Mutations at the interface of a nanobody and a bacterial DUF503 protein

The target is a bacterial DUF503 domain-containing protein: MHAAALRVELRIPEARSLKAKRRVLQSVVSELRNRMSLSVAEIDHHDEWQRSTVGVAIVAGGNADLEKRIAAVRRMLSERVDLELLEIVLSHLEDPE

The starting nanobody, numbered sequentially along its chain, is: EVQLVESGGGLVKPGGSLRLSCAASGRSVSSLDMAWFRQAPGKEREFVSAIDKRRTKIYADSVKGRFTISRDNAKNSLYLQMNSLRAEDTAVYYCAASEDADALNLSGGYRYWGQGTLVTVSS

Backbone model:
């Protein structure tokens, strides 16, 4: 089993309210959770209009598939026009065995 | 064809700082996805940090807050500023690059590699 946690730092430059930010984040979370089958949550900057830290957890059967999924998350976020991907902090976990 | 040459490694005491450089030739660093990896004796090569063509920075959690990746287009070079160094940071550090690396940024599937520069953190 191979697993990774991503701490994703985002900016939402067009958000002028928490409601506007939440709309963008709900779209991001829905895509990650429902279309990519990943575990996702906002984990910081909940009260900031133009900032969010999103946590993503990924489990894969091998390193190649894990990397492919990480790249897909990065690509999806970097291609969105309604947010700016600032940084990813990656924790890579392996079976303890 | 891209060539990468690392420099800046050396012996440093715990808590110290080093700046690694990776001079690129053959292509502009602005057109490359670039990364730093490291390999300690007897261990597998591990991802340290990456910067993609869009300037997104990726850090391993073990180095976040201590290491900073950057590049200088004018000098066609990639940098790794390493602060608050610890014994576990002792390794050979490698610069890597590719034109079309996506998922491979993080596992070391890069097309071009430098020869490595040794960093030793010892009291």
């Amino acid at each position: 089993m191979h697993a990774a946690a991503l701490r994703v730092e985002l900016r939402i430059p067009e958000a002028r309210s928490l409601k506007a930010k939440r709309r963008v984040l709900q779209s991001v979370v829905s895509e990650l959770r429902n279309r990519m089958s990943l575990s996702v949550a906002e984990i910081d900057h909940h009260d900031e209009w133009q900032r969010s830290t999103v946590g993503v957890a990924i489990v894969a059967g091998g390193n190649a598939d894990l990397e492919k999924r990480i790249a897909a998350v990065r690509r999806m976020l970097s291609e969105r026009v309604d947010l700016e991907l600032l940084e990813i902090v990656l924790s890579h976990l392996e079976d303890p065995e | 064809e891209v060539q990468l040459v690392e420099s800046g490694g050396g012996l440093v005491k715990p808590g110290g700082s080093l700046r690694l450089s990776c001079a690129a030739s053959g292509r502009s660093v602005s057109s490359l996805d670039m990364a730093w990896f490291r390999q300690a004796p007897g261990k597998e090569r591990e991802f340290v940090s990456a910067i993609d063509k869009r300037r997104t920075k990726i850090y391993a959690d073990s180095v976040k807050g201590r290491f900073t990746i950057s590049r200088d287009n004018a000098k066609n070079s990639l940098y790794l500023q390493m602060n608050s160094l610890r014994a576990e940071d002792t390794a050979v550090y490698y610069c890597a690059a590719s034109e079309d690396a996506d998922a491979l940024n993080l596992s070391g599937g890069y097309r071009y590699w430098g020869q490595g520069t040794l960093v030793t953190v010892s009291s």

All structures and outcomes here are computed predictions for the binding interface, not measurements.

The starting nanobody serves as the reference. The first variant carries T56→S in CDR2 and S107→T in CDR3. T56 rests against target L85, and S107 hydrogen-bonds to target E67. The pair appears detrimental to predicted binding. The variant has no reliable pose, so the cause is unclear.

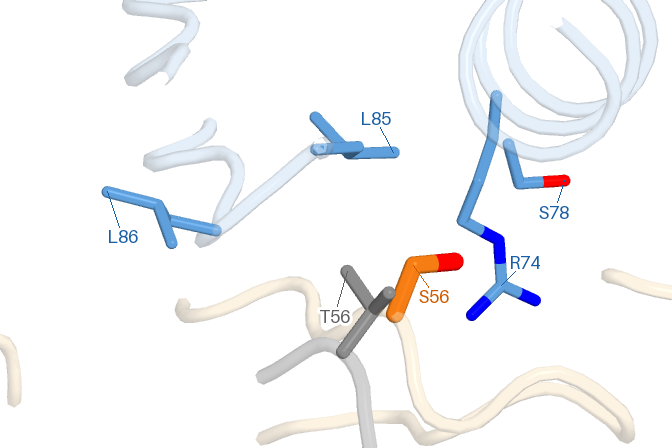
T56→S near target R74, S78, L85 and L86, with the old side chain gray, the new one orange and target residues blue. Here and below, any dashes link polar atoms that lie close in one sampled model; only those that persist from model to model count as bonds in the text.

K57→F and Y59→R alter a stretch whose backbone pairs with target I88 and L90, while the Y59 ring lies against target E87. Owing to these mutations, the modelled complex weakens. Its geometry is uncertain, but the new side chains may disturb the pairing of the strands.

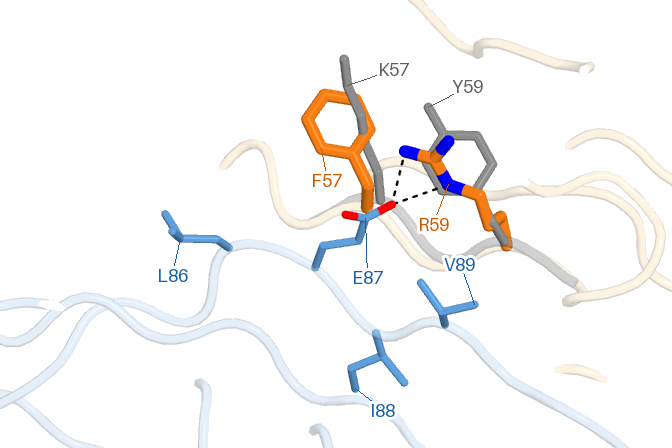
K57→F and Y59→R beside target L86, E87, I88 and V89.

D52→N and L106→Y replace an aspartate that grazes target R74 and a leucine lying on target I70 and L90. The predicted outcome for engagement of the target is a loss. No dependable pose emerges, and either the missing charge or the bulkier ring could be responsible.

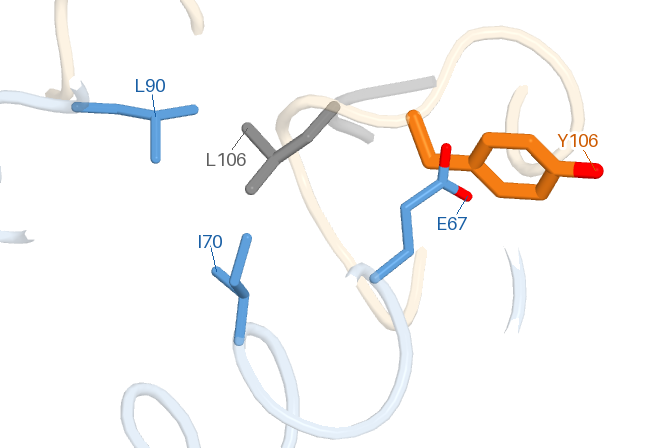
L106→Y, laid onto the reference pose, near target E67, I70 and L90.

D52→R reverses the charge beside target R74, while T56→V removes a hydroxyl beside target L85. It seems that this pair, placed in the reference, is unfavorable to predicted binding. The nanobody cannot be positioned with confidence, possibly because the two arginines repel each other.

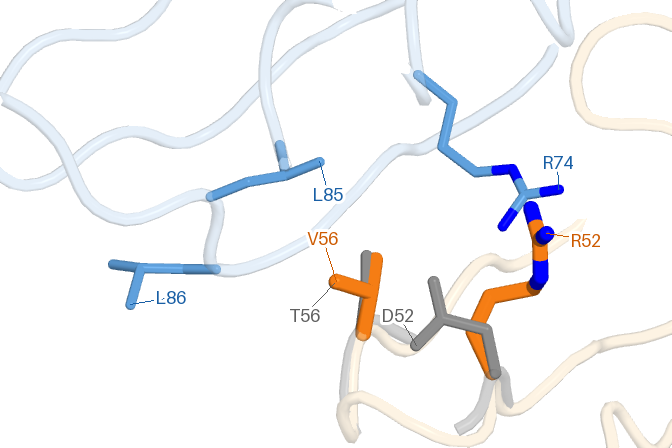
D52→R and T56→V, laid onto the reference pose, near target R74, L85 and L86.

R54→K replaces a hydrogen-bond donor to the backbone of target S78, and T56→I enlarges the residue on target L85. Together they appear inconsequential for predicted binding and are not kept. K54 only brushes target S78 and E79, whereas I56 contacts target S78 and L85, so a loss may offset a gain.

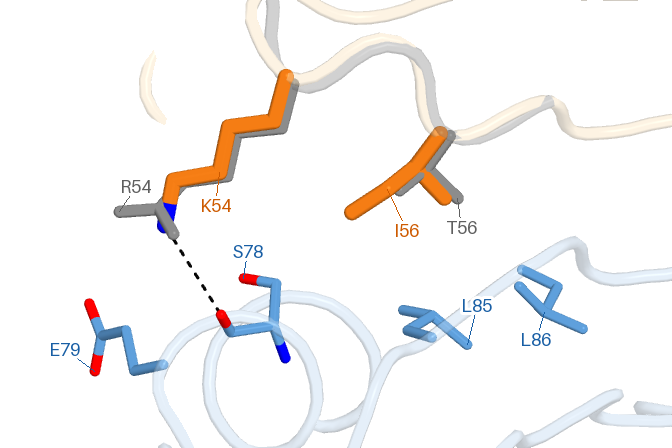
R54→K and T56→I near target S78, E79, L85 and L86.

I58→L reshapes a side chain set against target R74 and I88, and A103→L enlarges one that skims target E67, K68 and A71. With these mutations, the complex is expected to weaken. Either leucine might fit poorly, but there is no trustworthy pose to tell which.

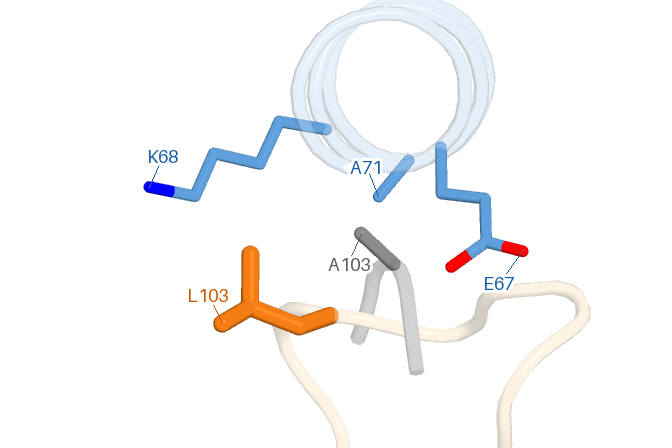
A103→L near target E67, K68 and A71.

Y59→D removes the ring on target E87, and L104→K puts a charge on a residue that hardly reaches target E67. The computed outcome is a loss of engagement. The pose is unresolved, though an aspartate beside the target's glutamate would plausibly be repelled.

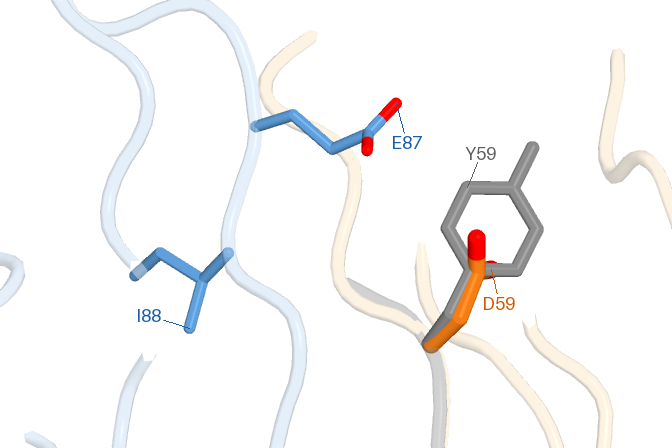
Y59→D, laid onto the reference pose, beside target E87 and I88.

I58→P alone changes the residue lying against target R74 and I88. In the reference, this mutation seems unfavorable to predicted binding, and no reliable pose results. Proline lacks an amide hydrogen and restricts the backbone, so it probably distorts the strand through which binder K57 and Y59 pair with the target.

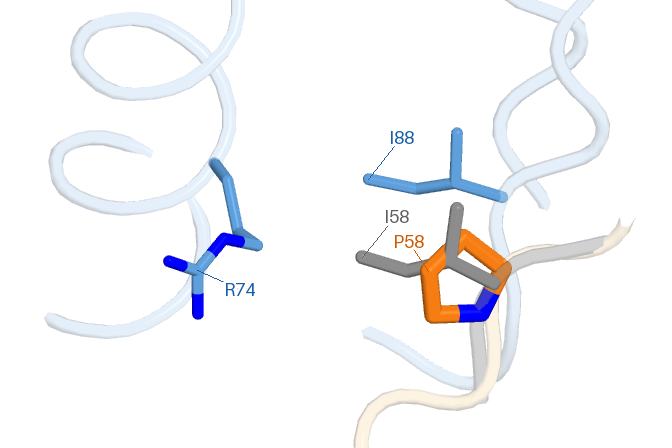
I58→P, laid onto the reference pose, near target R74 and I88.

S107→R replaces the serine hydrogen-bonded to target E67. It appears inconsequential for modelled binding, and the reference stands. R107 makes no lasting contact with the target, which suggests that the serine's bond is dispensable.

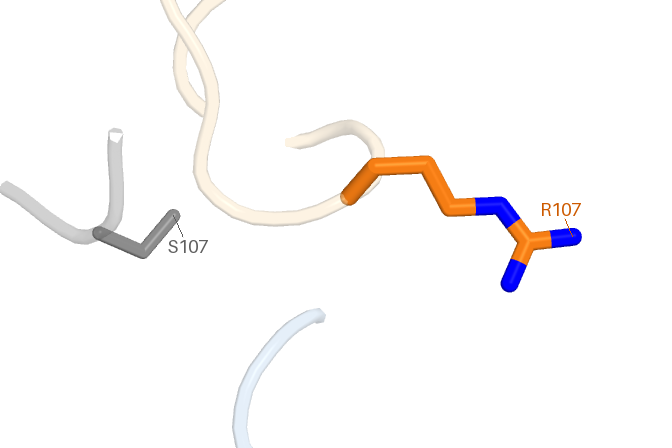
S107→R, with the old binder laid onto the new pose and no target residue close enough to draw.

T56→V now comes alone, at the residue touching target L85. Owing to this mutation, the predicted complex strengthens, and the variant becomes the reference. V56 contacts target R74 as well as L85, and binder L104 also settles against that arginine. Valine keeps threonine's branched shape but trades its hydroxyl for a methyl, which likely suits these aliphatic surfaces. The earlier loss with D52→R and T56→V thus points to the charge reversal.

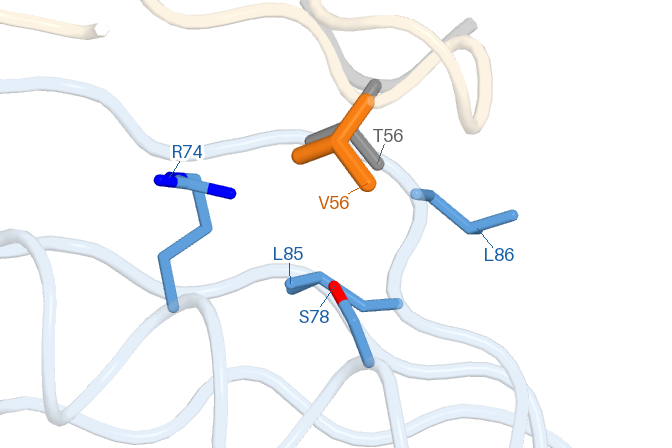
T56→V near target R74, S78, L85 and L86.

Y59→M and S107→K replace the ring on target E87 and the serine bonded to target E67. The predicted outcome for engagement is a large loss, with no credible pose. Since position 107 tolerates arginine in the starting design, removal of the tyrosine is the likelier cause.

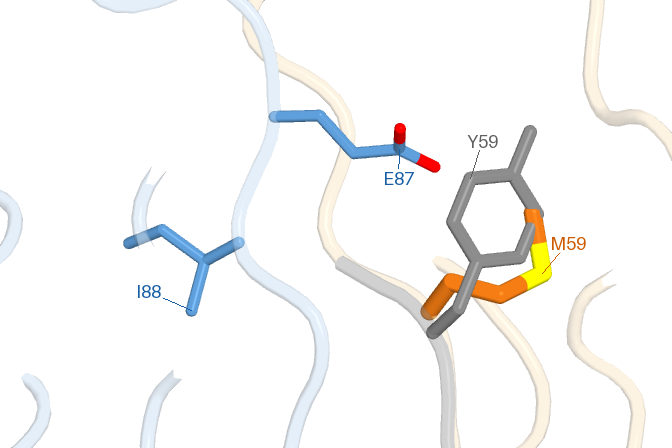
Y59→M beside target E87 and I88.

D52→S and L104→M change two neighbors of target R74: in this reference D52 forms a salt bridge with it and L104 leans on it. The pair seems strongly unfavorable to predicted binding. The pose is uncertain, but serine cannot supply the countercharge, which may explain part of the loss.

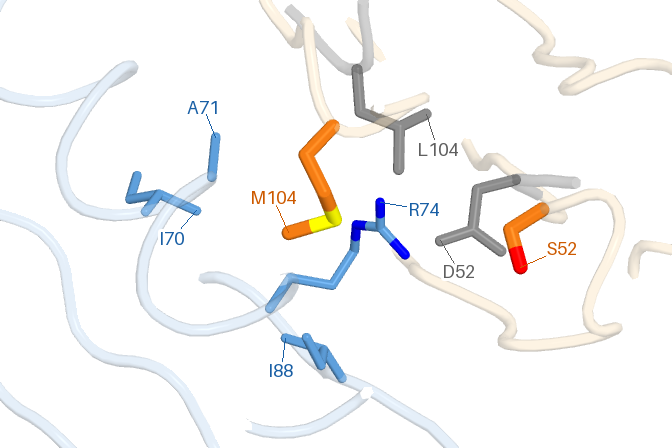
D52→S and L104→M near target I70, A71, R74 and I88.

A101→D and N105→F both lie in CDR3, where A101 has no persistent target contact and N105 hydrogen-bonds to target E67. They appear highly beneficial to predicted binding, and both enter the reference. F105 spreads over target L66, E67, I70 and L90 and makes a backbone hydrogen bond to that glutamate, while D101 only grazes target R75. The loop's contacts shift: binder A103 and L104 gain backbone hydrogen bonds to the target, S107 loses its bonds, and L106 leaves target L90. Covering a hydrophobic patch with a ring plausibly helps, although this variant cannot separate the two mutations.

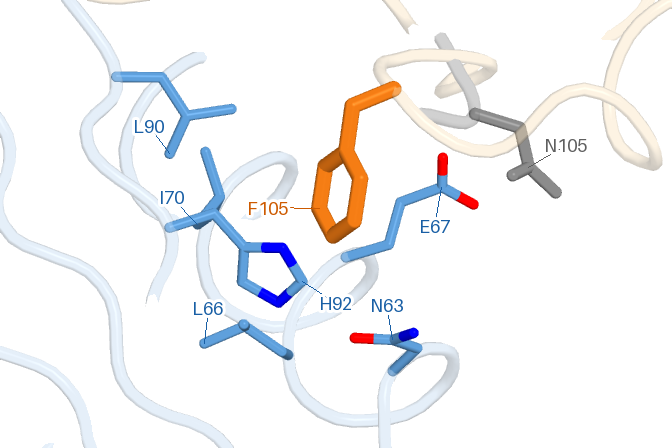
N105→F, with the old binder laid onto the new pose, near target L66, E67, I70 and L90.

F105→T takes that ring off target L66, E67, I70 and L90 while retaining binder D101. As a result, the modelled complex weakens. T105 holds no stable contact, and binder D52, V56 and I58 lose their packing against target R74. Binder L106 and S107 recover their former contacts without making up the difference, which supports a contribution from the ring itself.

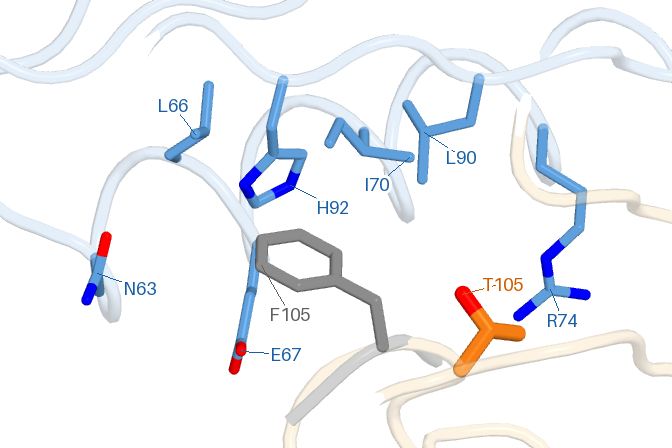
F105→T near target L66, E67, I70, R74 and L90.

K53→R exchanges basic residues at a CDR2 position with no sustained target contact. The predicted outcome is essentially no change, and the lysine stays. R53 likewise finds no partner. Binder D102 loses its salt bridge to target R75, apparently at little cost.

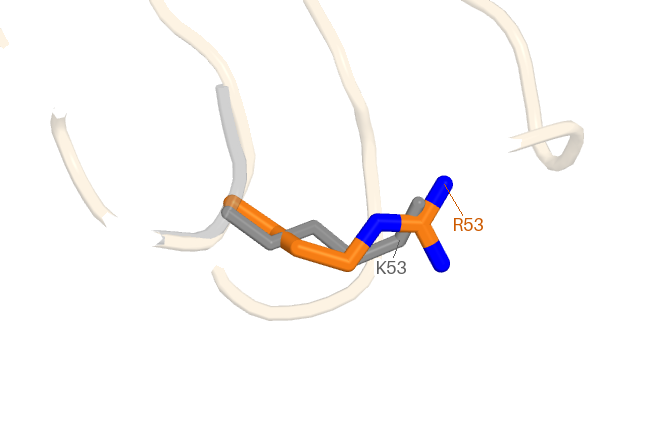
K53→R, with no target residue close enough to draw.

V56→W enlarges the residue on target R74 and L85, and A103→K alters one with a backbone hydrogen bond to target R74. Placed in the reference, they seem very unfavorable to predicted binding. W56 contacts target S78 and L85 but leaves the arginine, and K103 loses the hydrogen bond. Excess bulk, a positive charge near the arginine, or both may be responsible.

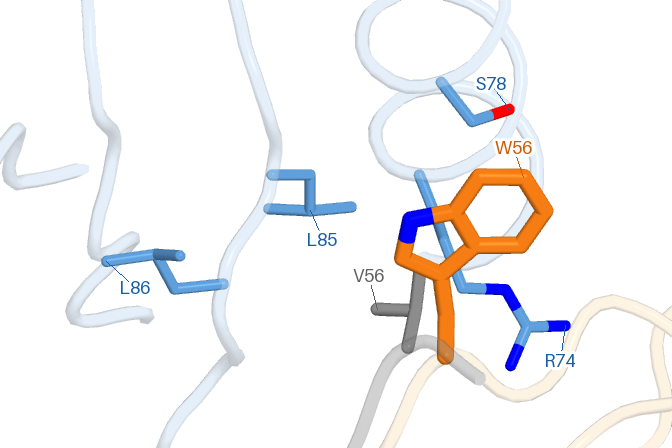
V56→W near target R74, S78, L85 and L86.

D52→E lengthens the salt-bridge partner of target R74, and V56→L lengthens the residue on target R74 and L85. They appear sharply detrimental to computed binding. The bridge survives and L56 additionally reaches target E87 and I88, but binder R54, I58 and L104 each lose an interaction. The longer side chains may displace their neighbors, so added contacts need not mean a better fit.

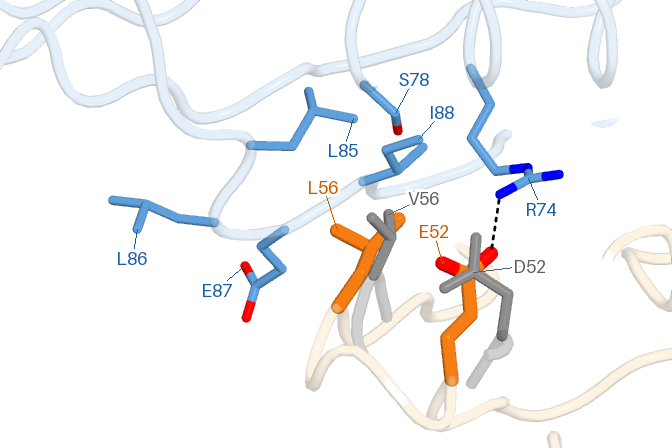
D52→E and V56→L near target R74, L85, E87 and I88.

I58→F enlarges the residue against target R74 and I88, and F105→W enlarges the ring on target L66, E67, I70 and L90. Owing to the pair, the predicted complex strengthens, and both are kept. F58 retains its partners and adds target L90. W105 hydrogen-bonds to target E67 and covers target I70, A71 and L90. Binder K57 and D102 gain backbone hydrogen bonds to target L86 and R74, respectively, although binder D52, R54 and V56 lose some packing. The rings probably fill the space between the target's helix and strand more fully, but their separate shares are unknown.

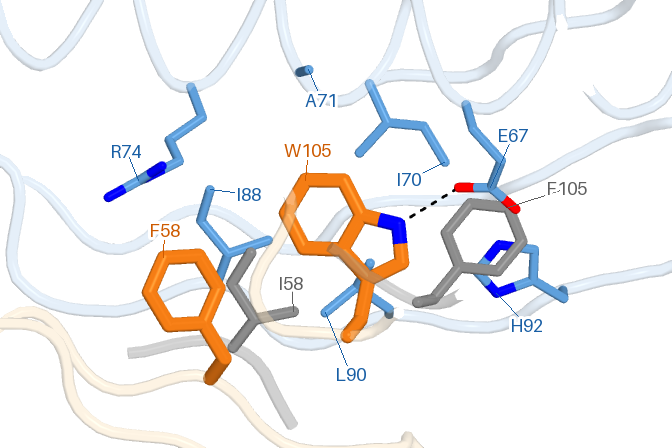
I58→F and F105→W near target E67, I70, A71, R74, I88 and L90.

R55→F changes a residue that just brushes target L86, and Y59→G removes the side chain on target E87. The predicted outcome for engagement is a loss. F55 remains peripheral and G59 keeps the backbone bonds, but binder F58 loses target L90 and binder D61 loses target V89. The tyrosine may both provide packing and steady the strand, as flexible glycine cannot.

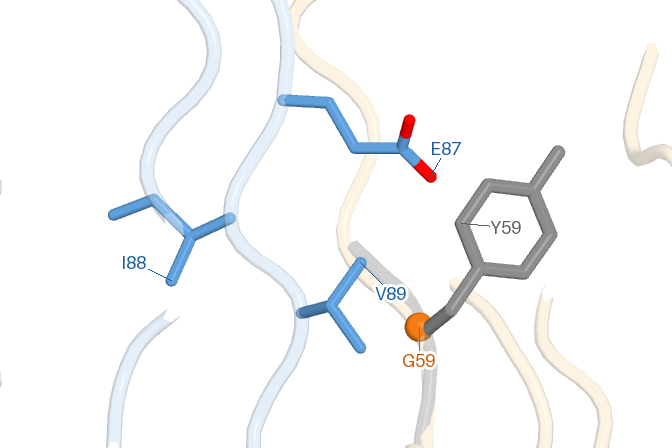
Y59→G beside target E87, I88 and V89.

The best design carries T56→V, I58→F, A101→D and N105→W, and is predicted to bind far better than the start: EVQLVESGGGLVKPGGSLRLSCAASGRSVSSLDMAWFRQAPGKEREFVSAIDKRRVKFYADSVKGRFTISRDNAKNSLYLQMNSLRAEDTAVYYCAASEDDDALWLSGGYRYWGQGTLVTVSS

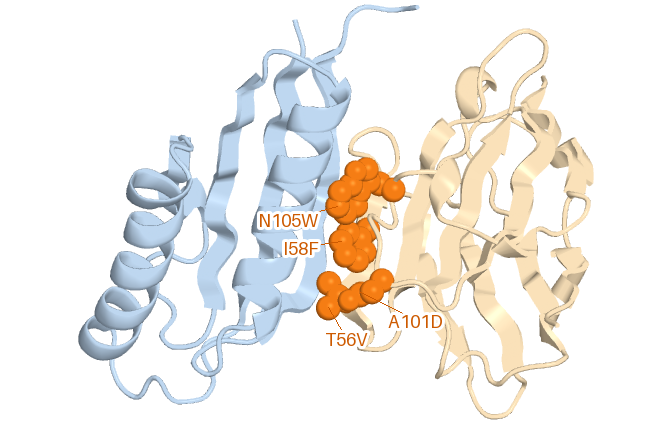
The final complex, with the target pale blue, the binder pale orange and side chains that differ from the start as orange spheres.

The predictions favor a binder that pairs its backbone at positions 57, 59 and 61 with the target strand from L86 to L90, and covers the neighboring helix with nonpolar side chains. In the binder, that means compact valine at 56 and a large aromatic residue at 105, with tryptophan there and phenylalanine at 58 the best combination tried. Salt bridges join binder D52 to target R74 and binder K64 to target E87. Binder D52 and Y59 are best retained, since every variant replacing either fares worse, although each also carries another mutation.

The predictions disfavor proline within the pairing strand and positive charge at binder position 52. Less certainly, they also disfavor leucine or tryptophan at 56 and long side chains at 103. Arginine at binder position 53 or 107 is tolerated but brings no expected gain.